The target is YhbY, a bacterial RNA-binding protein involved in ribosome assembly.

Target sequence: MSKAQRAHLRKLANPLKPTVMVGKQGLTEQLMAKIEQELTAHELIKVRLLEYKDQKDALAATMVAESGAALVGIIGHVITLYRPRPAEEG

Starting nanobody sequence: EVQLVESGGGLVQPGRSLTLSCAASGFIVGFYRMGWYRQAPGKQRELVAAIFGGKTNYADSVKGRFTISRDNAKNSIYLQMNSLRPEDTALYYCARISMLRRDTATVWGQGTQVTVSS

Here is the predicted structure of the unmutated complex.
Amino acid sequence: MSKAQRAHLRKLANPLKPTVMVGKQGLTEQLMAKIEQELTAHELIKVRLLEYKDQKDALAATMVAESGAALVGIIGHVITLYRPRPAEEG
Amino acid sequence: EVQLVESGGGLVQPGRSLTLSCAASGFIVGFYRMGWYRQAPGKQRELVAAIFGGKTNYADSVKGRFTISRDNAKNSIYLQMNSLRPEDTALYYCARISMLRRDTATVWGQGTQVTVSS
Repeated sequence: MSKAQRAHLRKLANPLKPTVMVGKQGLTEQLMAKIEQELTAHELIKVRLLEYKDQKDALAATMVAESGAALVGIIGHVITLYRPRPAEEG
Repeated sequence: EVQLVESGGGLVQPGRSLTLSCAASGFIVGFYRMGWYRQAPGKQRELVAAIFGGKTNYADSVKGRFTISRDNAKNSIYLQMNSLRPEDTALYYCARISMLRRDTATVWGQGTQVTVSS
């Protein structure tokens, strides 16, 4: 992802609200399934850390590795992910 | 560099126990689904046990005899194998397992041999 593309996505993400929350149980199958669902539905999403704030870089790396999303950035305790949907035919 | 290194395999008599260890580097084991696979000669590699979050699961053939565990401080997982049988003879692999799309490993160790024989 280019520097310009990341900057553009960050601007688009600015008004978005987090739709996924990481709580005491951390990364679970249910949480990862929710991230997958949100990326498929919206392409650009925010994940808020309610727990594990001191491990945000490692958690972001796991989310990227498992979902195939790109990391747009981490601001405070919010991780922004982007995964474009495959092009639809018709 | 992402790596998994197994240890603890060996030759044991039926009914005895072994503990396999797997040390991970380059990632945090607690944030991924981790597991043990095994491959007996002439057979396909099969999942034996997996752990993710607070949940574990096991192949039917090892339930009640094998226990998978994780030590986050040592960034390691373990397989406690009790009441070993000759059919447990296999090369055992530590693996990082995909959580979303496939029940297949994305990172493999080199394996550690377990041989159960009189």

All structures and binding outcomes here are computed predictions, and none has been tested by experiment.

The first mutant carries I28Y and M99K. In the starting binder, I28 of CDR1 rests against target A58, while M99 of CDR3 lies against target M32 and E66 and hydrogen-bonds to E66 through its backbone. The mutant is predicted to bind more weakly, so the starting design remains the running best. No reliable complex emerges; a charge at 99 or a bulkier ring at 28 could be responsible.

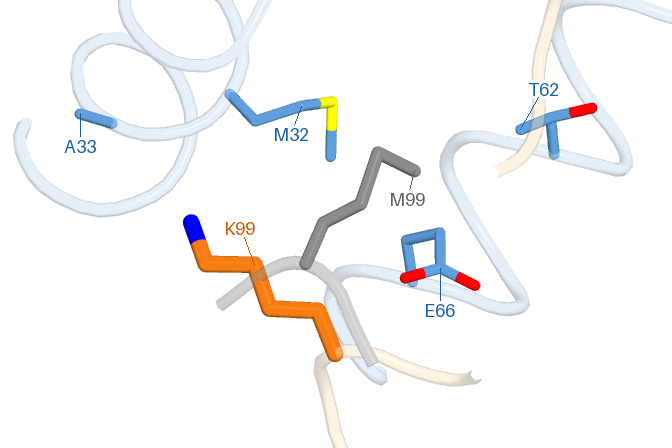
M99K is shown with the old side chain in gray, the new one in orange, and target M32, A33, T62 and E66 in blue. Here and below, any dashes link polar atoms that lie close in one sampled model; the text counts only contacts that most of the models share.

F52L changes a CDR2 phenylalanine that contacts target L27, T28 and E29. This mutant is predicted to bind far more tightly and becomes the running best. Leucine keeps the contacts with T28 and E29 but not L27. Binder F31 also loses target L27, and binder L100 loses target E66 and S67. The contacts do not explain the gain, though the smaller side chain may fit more easily.

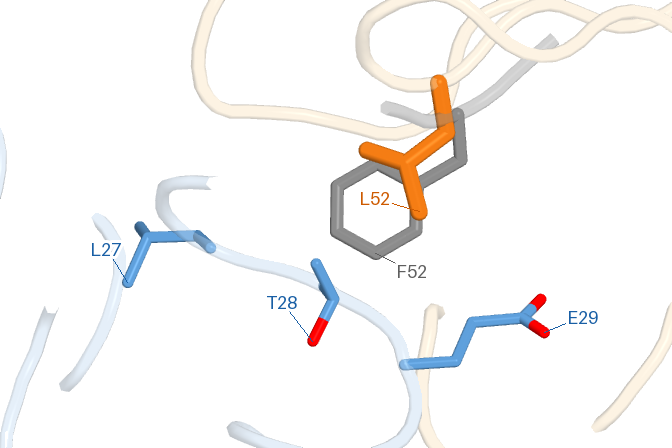
F52L appears beside target L27, T28 and E29.

With leucine carried forward, L52I is paired with L100F. Binder L52 touches target T28 and E29, and binder L100 touches target M32 and E36. The pair is predicted to bind far worse and cannot be placed with confidence. Both sites stay hydrophobic, which suggests a problem of shape or size at one or both.

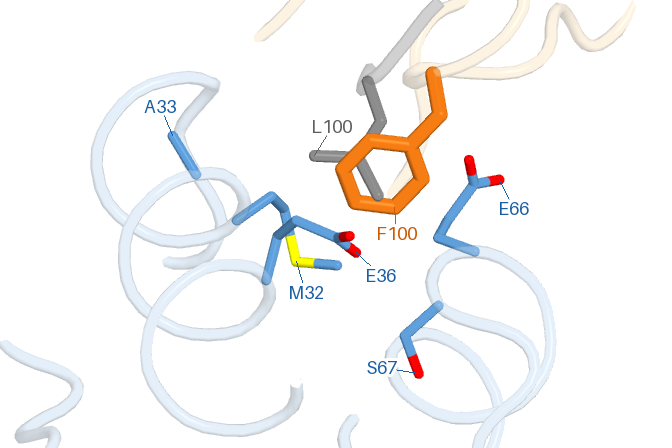
L100F is drawn with target M32, A33, E36, E66 and S67.

F31Y and Y32N alter neighboring CDR1 aromatics. Binder F31 sits among target Q55, A58, L59 and T62, and binder Y32 lies along T62, A65 and E66 of the same helix. The mutant is predicted to bind much more weakly, with no dependable pose. A hydroxyl may suit the largely nonpolar site of F31 poorly, and asparagine may cover too little of the helix.

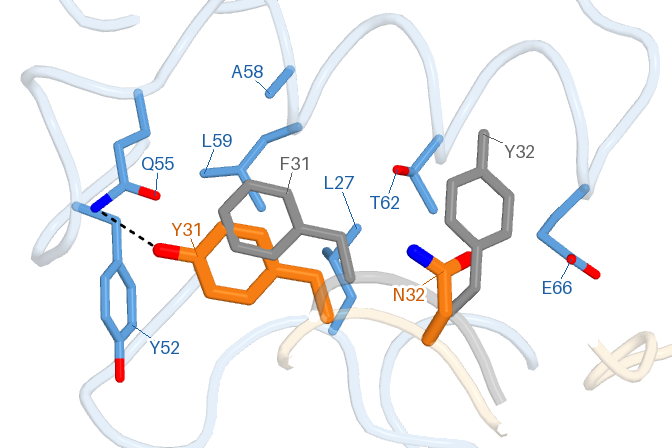
F31Y and Y32N are shown with target residues including Q55, A58, L59, T62 and E66.

I97R and M99K both lie in CDR3, where I97 only grazes target E66 and M99 contacts target M32 and E66. Against the running best, this mutant is predicted to bind far worse. Its placement is uncertain, but the nearby glutamate may not compensate for putting lysine against a methionine.

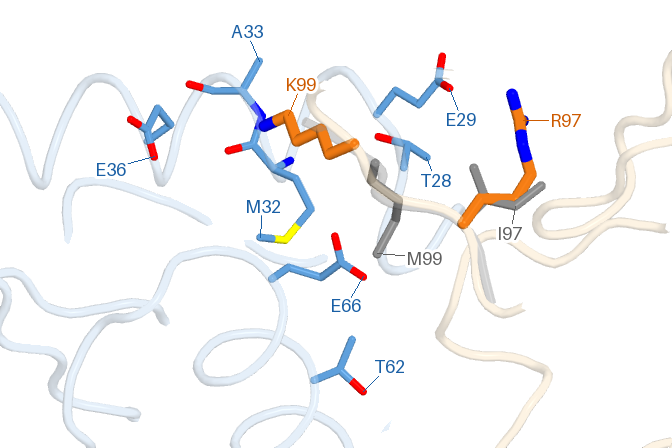
M99K and I97R are overlaid on the earlier design's pose, near target E29, M32, E36 and E66.

R33E reverses the charge of a binder arginine that forms a salt bridge with target E29, while S98N changes a serine in faint contact with target E66. The resulting design is predicted to bind far more weakly. It has no trustworthy pose, although repulsion between the new glutamate and target E29 is a plausible cause.

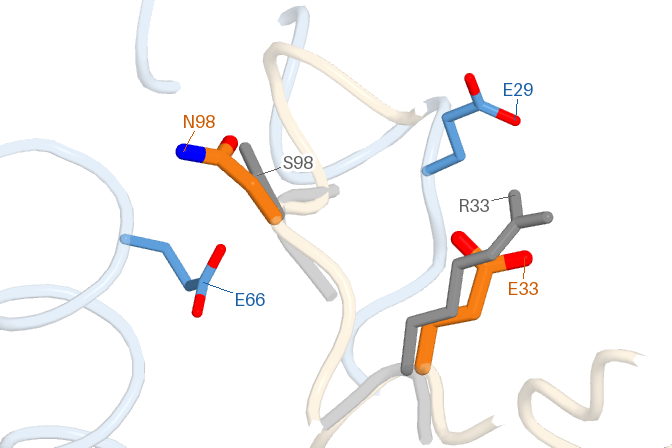
R33E and S98N appear with target E29 and E66.

F31G removes the binder ring that meets target Q55, A58, L59 and T62, and M99W enlarges the residue against target M32 and E66. This combination is predicted to bind much worse, and its contacts cannot be assigned. Glycine probably leaves a gap, tryptophan may crowd its site, and either could suffice.

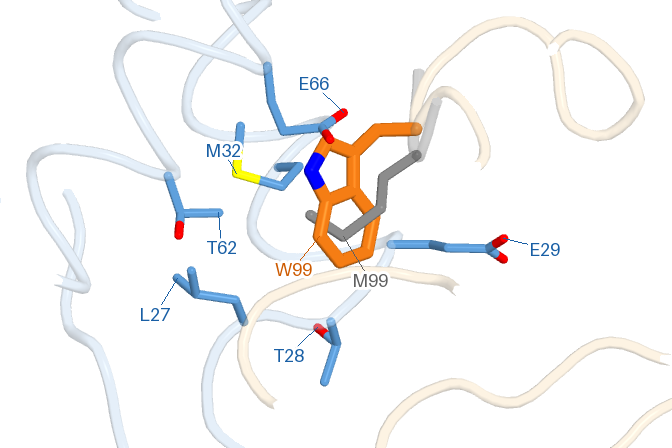
M99W is laid onto the earlier design's pose among target L27, T28, E29, M32, T62 and E66.

R96F replaces a CDR3 arginine that only brushes target A65. The mutant is predicted to bind far more weakly and yields no reliable complex. So slight a contact does not explain the loss. Arginine may support the loop's shape or complement the acidic surface nearby.

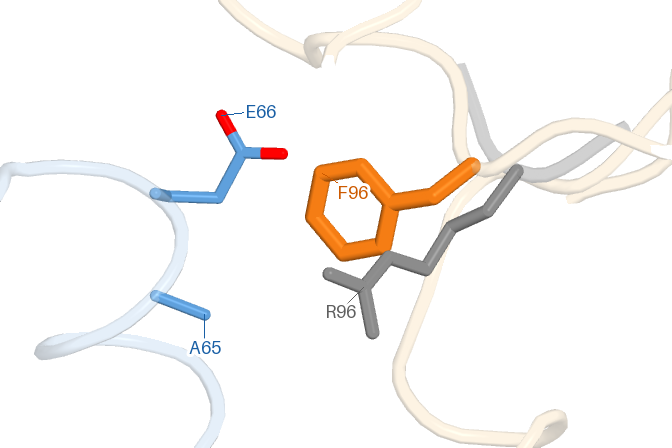
R96F is shown near target A65 and E66.

R33H changes only the binder's salt-bridge partner for target E29. This mutant is predicted to bind worse than the running best. Histidine scarcely reaches E29 and the salt bridge disappears, suggesting that the site rewards the length and positive charge of arginine.

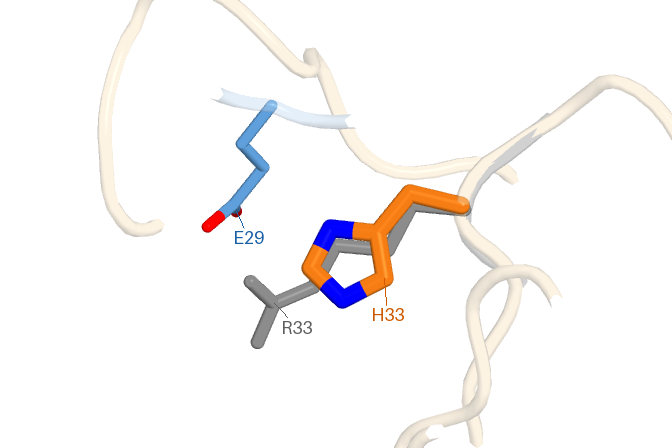
R33H is drawn beside target E29.

F31Y and L52I now come together, changing the binder's contacts with target Q55, A58, L59 and T62 and with target T28 and E29, respectively. The pair is predicted to bind far worse, with no settled pose. The added hydroxyl or the shifted branch point may be poorly tolerated, but neither mutation is tested alone.

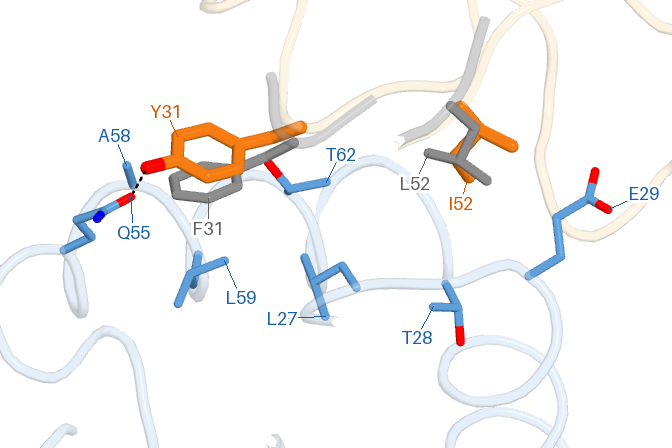
F31Y and L52I appear with target L27, T28, E29, Q55, A58, L59 and T62.

F31D and Y32H replace the CDR1 rings that together follow the target helix from Q55 to E66. The mutant is predicted to bind much more weakly. Its geometry is uncertain, but burying aspartate beside target A58 and L59 would probably be costly, since a charged group must shed its water.

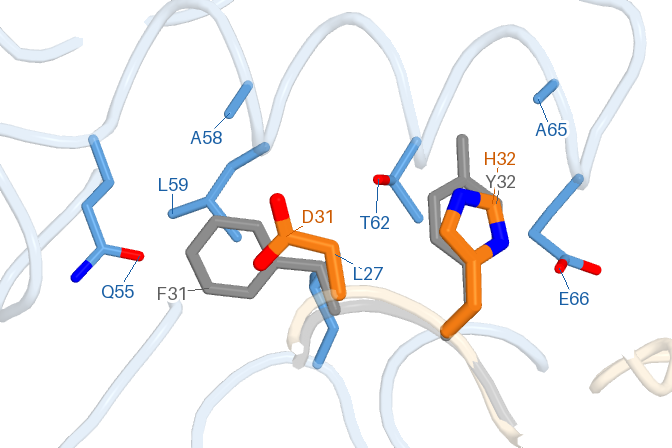
F31D and Y32H are shown with target residues including A58, L59, T62, A65 and E66.

L52S changes the binder leucine against target T28 and E29, and R96V changes the arginine that skims target A65. This design is predicted to bind far worse and lacks a convincing pose. Serine offers less packing surface, though the R96F result suggests that losing the arginine could be enough.

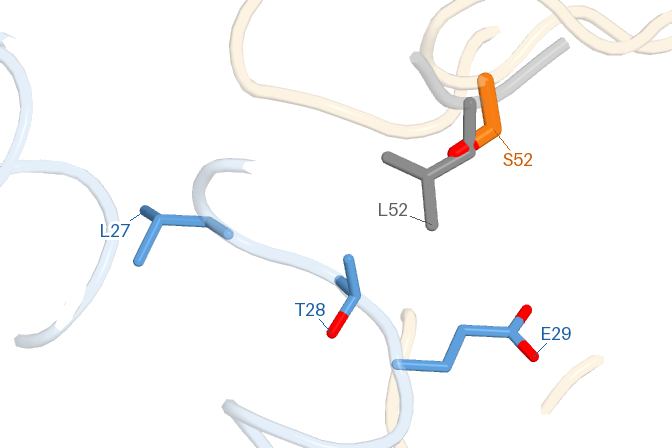
L52S is drawn next to target L27, T28 and E29.

S98R and M99I alter adjacent CDR3 residues: S98 lightly touches target E66, and M99 contacts target M32 and E66. The mutant is predicted to bind better and becomes the running best, keeping F52L. Binder R98 grazes target A65 and E66, while I99 retains methionine's contacts and backbone hydrogen bond and adds target E29. Binder F31 gains target Y52, and binder L100 gains target E29 and A33. Broader packing and a positive charge near E66 may both help, but their effects cannot be separated.

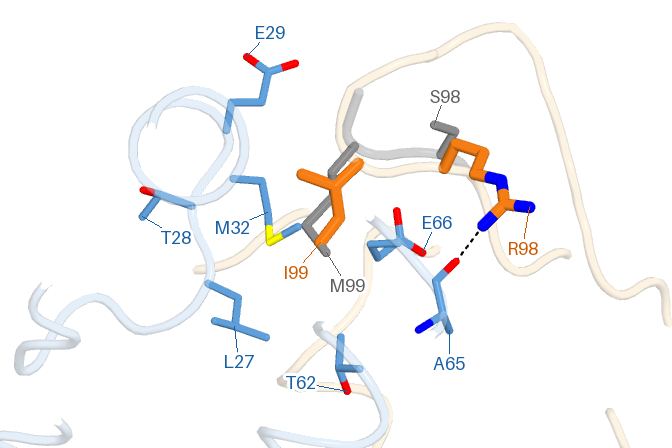
M99I and S98R appear with target residues including E29, M32, A65 and E66.

On that background, G30Q changes a CDR1 glycine with no lasting target contact, and R102P replaces a CDR3 arginine that forms a salt bridge with target E29. The mutant is predicted to bind more tightly, and both mutations join the running best. Binder Q30 hydrogen-bonds to target Q55, whereas P102 hardly meets E29. Binder F31 regains target L27, and binder Y32 gains contact with target A65 while losing a hydrogen bond to T62. The glutamine's new bond, or a loop stiffened by proline, may outweigh the losses.

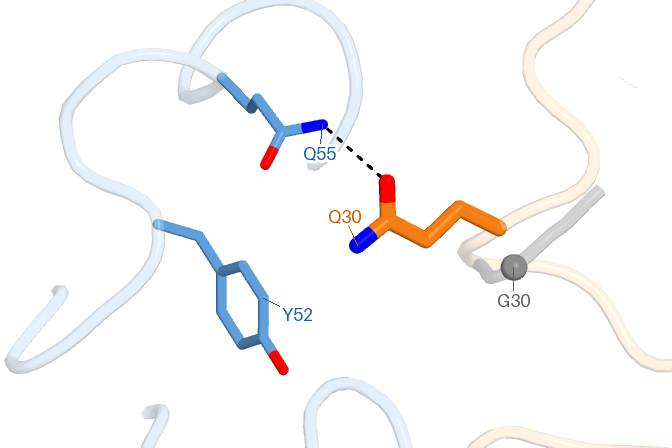
G30Q is shown with target Y52 and Q55.

Q30I replaces the binder glutamine bonded to target Q55, and I99M restores methionine where isoleucine contacts target E29, M32 and E66. This mutant is predicted to bind far more weakly. Binder I30 only grazes Q55, and M99 trades target E29 for L27. Binder L52 gains packing against E29 as R33 loses it, and R98 loses a hydrogen bond to the backbone of target E66. The missing hydrogen bonds are a likely cause, though neither mutation is isolated.

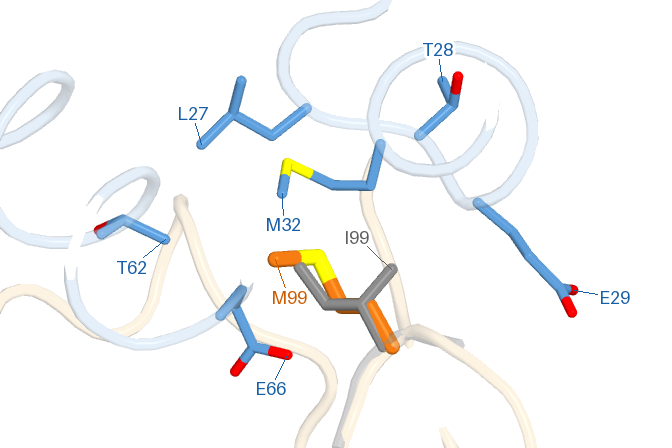
I99M is drawn among target L27, T28, E29, M32, T62 and E66.

Y32A trims the binder ring lying on target T62 and A65, while L100F enlarges the leucine against target E29, M32 and A33. The pair is predicted to bind much worse. Binder A32 makes no consistent contact, and F100 touches target A33 and E36. The salt bridge to target E66 passes from binder R98 to R96, binder I99 gains target L27, and binder D103 approaches the like charge of target E29. Lost packing and this repulsion probably both contribute.

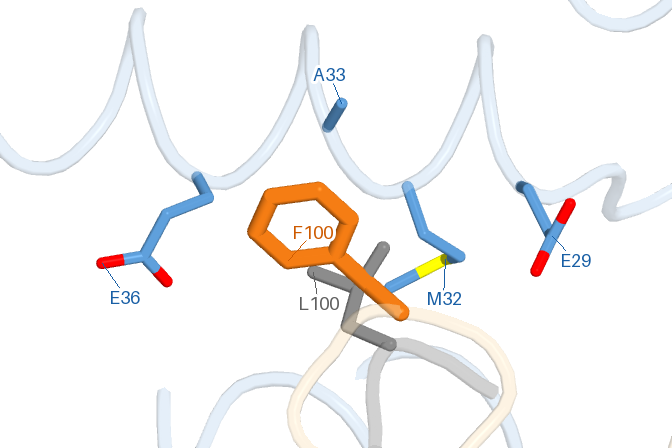
L100F appears with target E29, M32, A33 and E36.

The best design overall carries G30Q, F52L, S98R, M99I and R102P. It is predicted to bind far more tightly than the start, and its interface is modelled with confidence.

Final sequence: EVQLVESGGGLVQPGRSLTLSCAASGFIVQFYRMGWYRQAPGKQRELVAAILGGKTNYADSVKGRFTISRDNAKNSIYLQMNSLRPEDTALYYCARIRILRPDTATVWGQGTQVTVSS

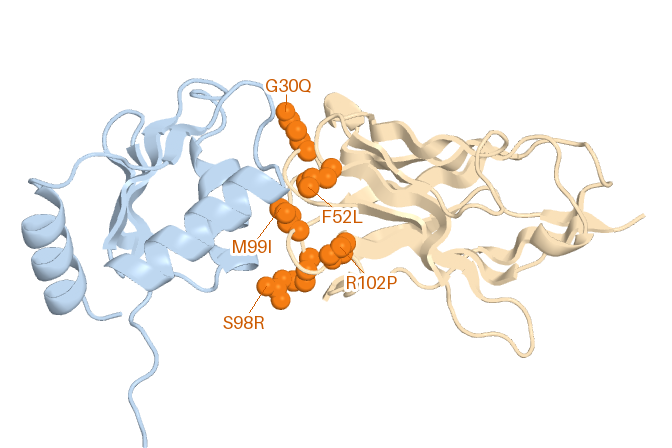
The whole final complex shows the target in pale blue and the binder in pale orange, with side chains that differ from the start as orange spheres.

The predictions favor a hydrophobic center with polar contacts around it. Binder F31 supplies an aromatic ring against target L27, Y52, Q55, A58, L59 and T62, flanked by binder I28 on target A58 and binder Y32 on target T62 and A65. Aliphatic side chains at binder positions 99 and 100 cover the surface around target M32. Leucine at binder position 52, beside target T28, is the only improvement traced to a single mutation.

Around this center, the predictions favor binder arginines at 33 and 98 to pair with target E29 and E66, and glutamine at 30 to hydrogen-bond with target Q55. Binder R96 appears worth keeping despite its slight contact, while R102 can give way to proline. They disfavor replacing R33 and, on the less certain evidence of paired mutations, making binder position 31 more polar or tiny, shrinking 32, using isoleucine or serine at 52, placing a charge at 99, or putting bulky aromatics at 99 or 100.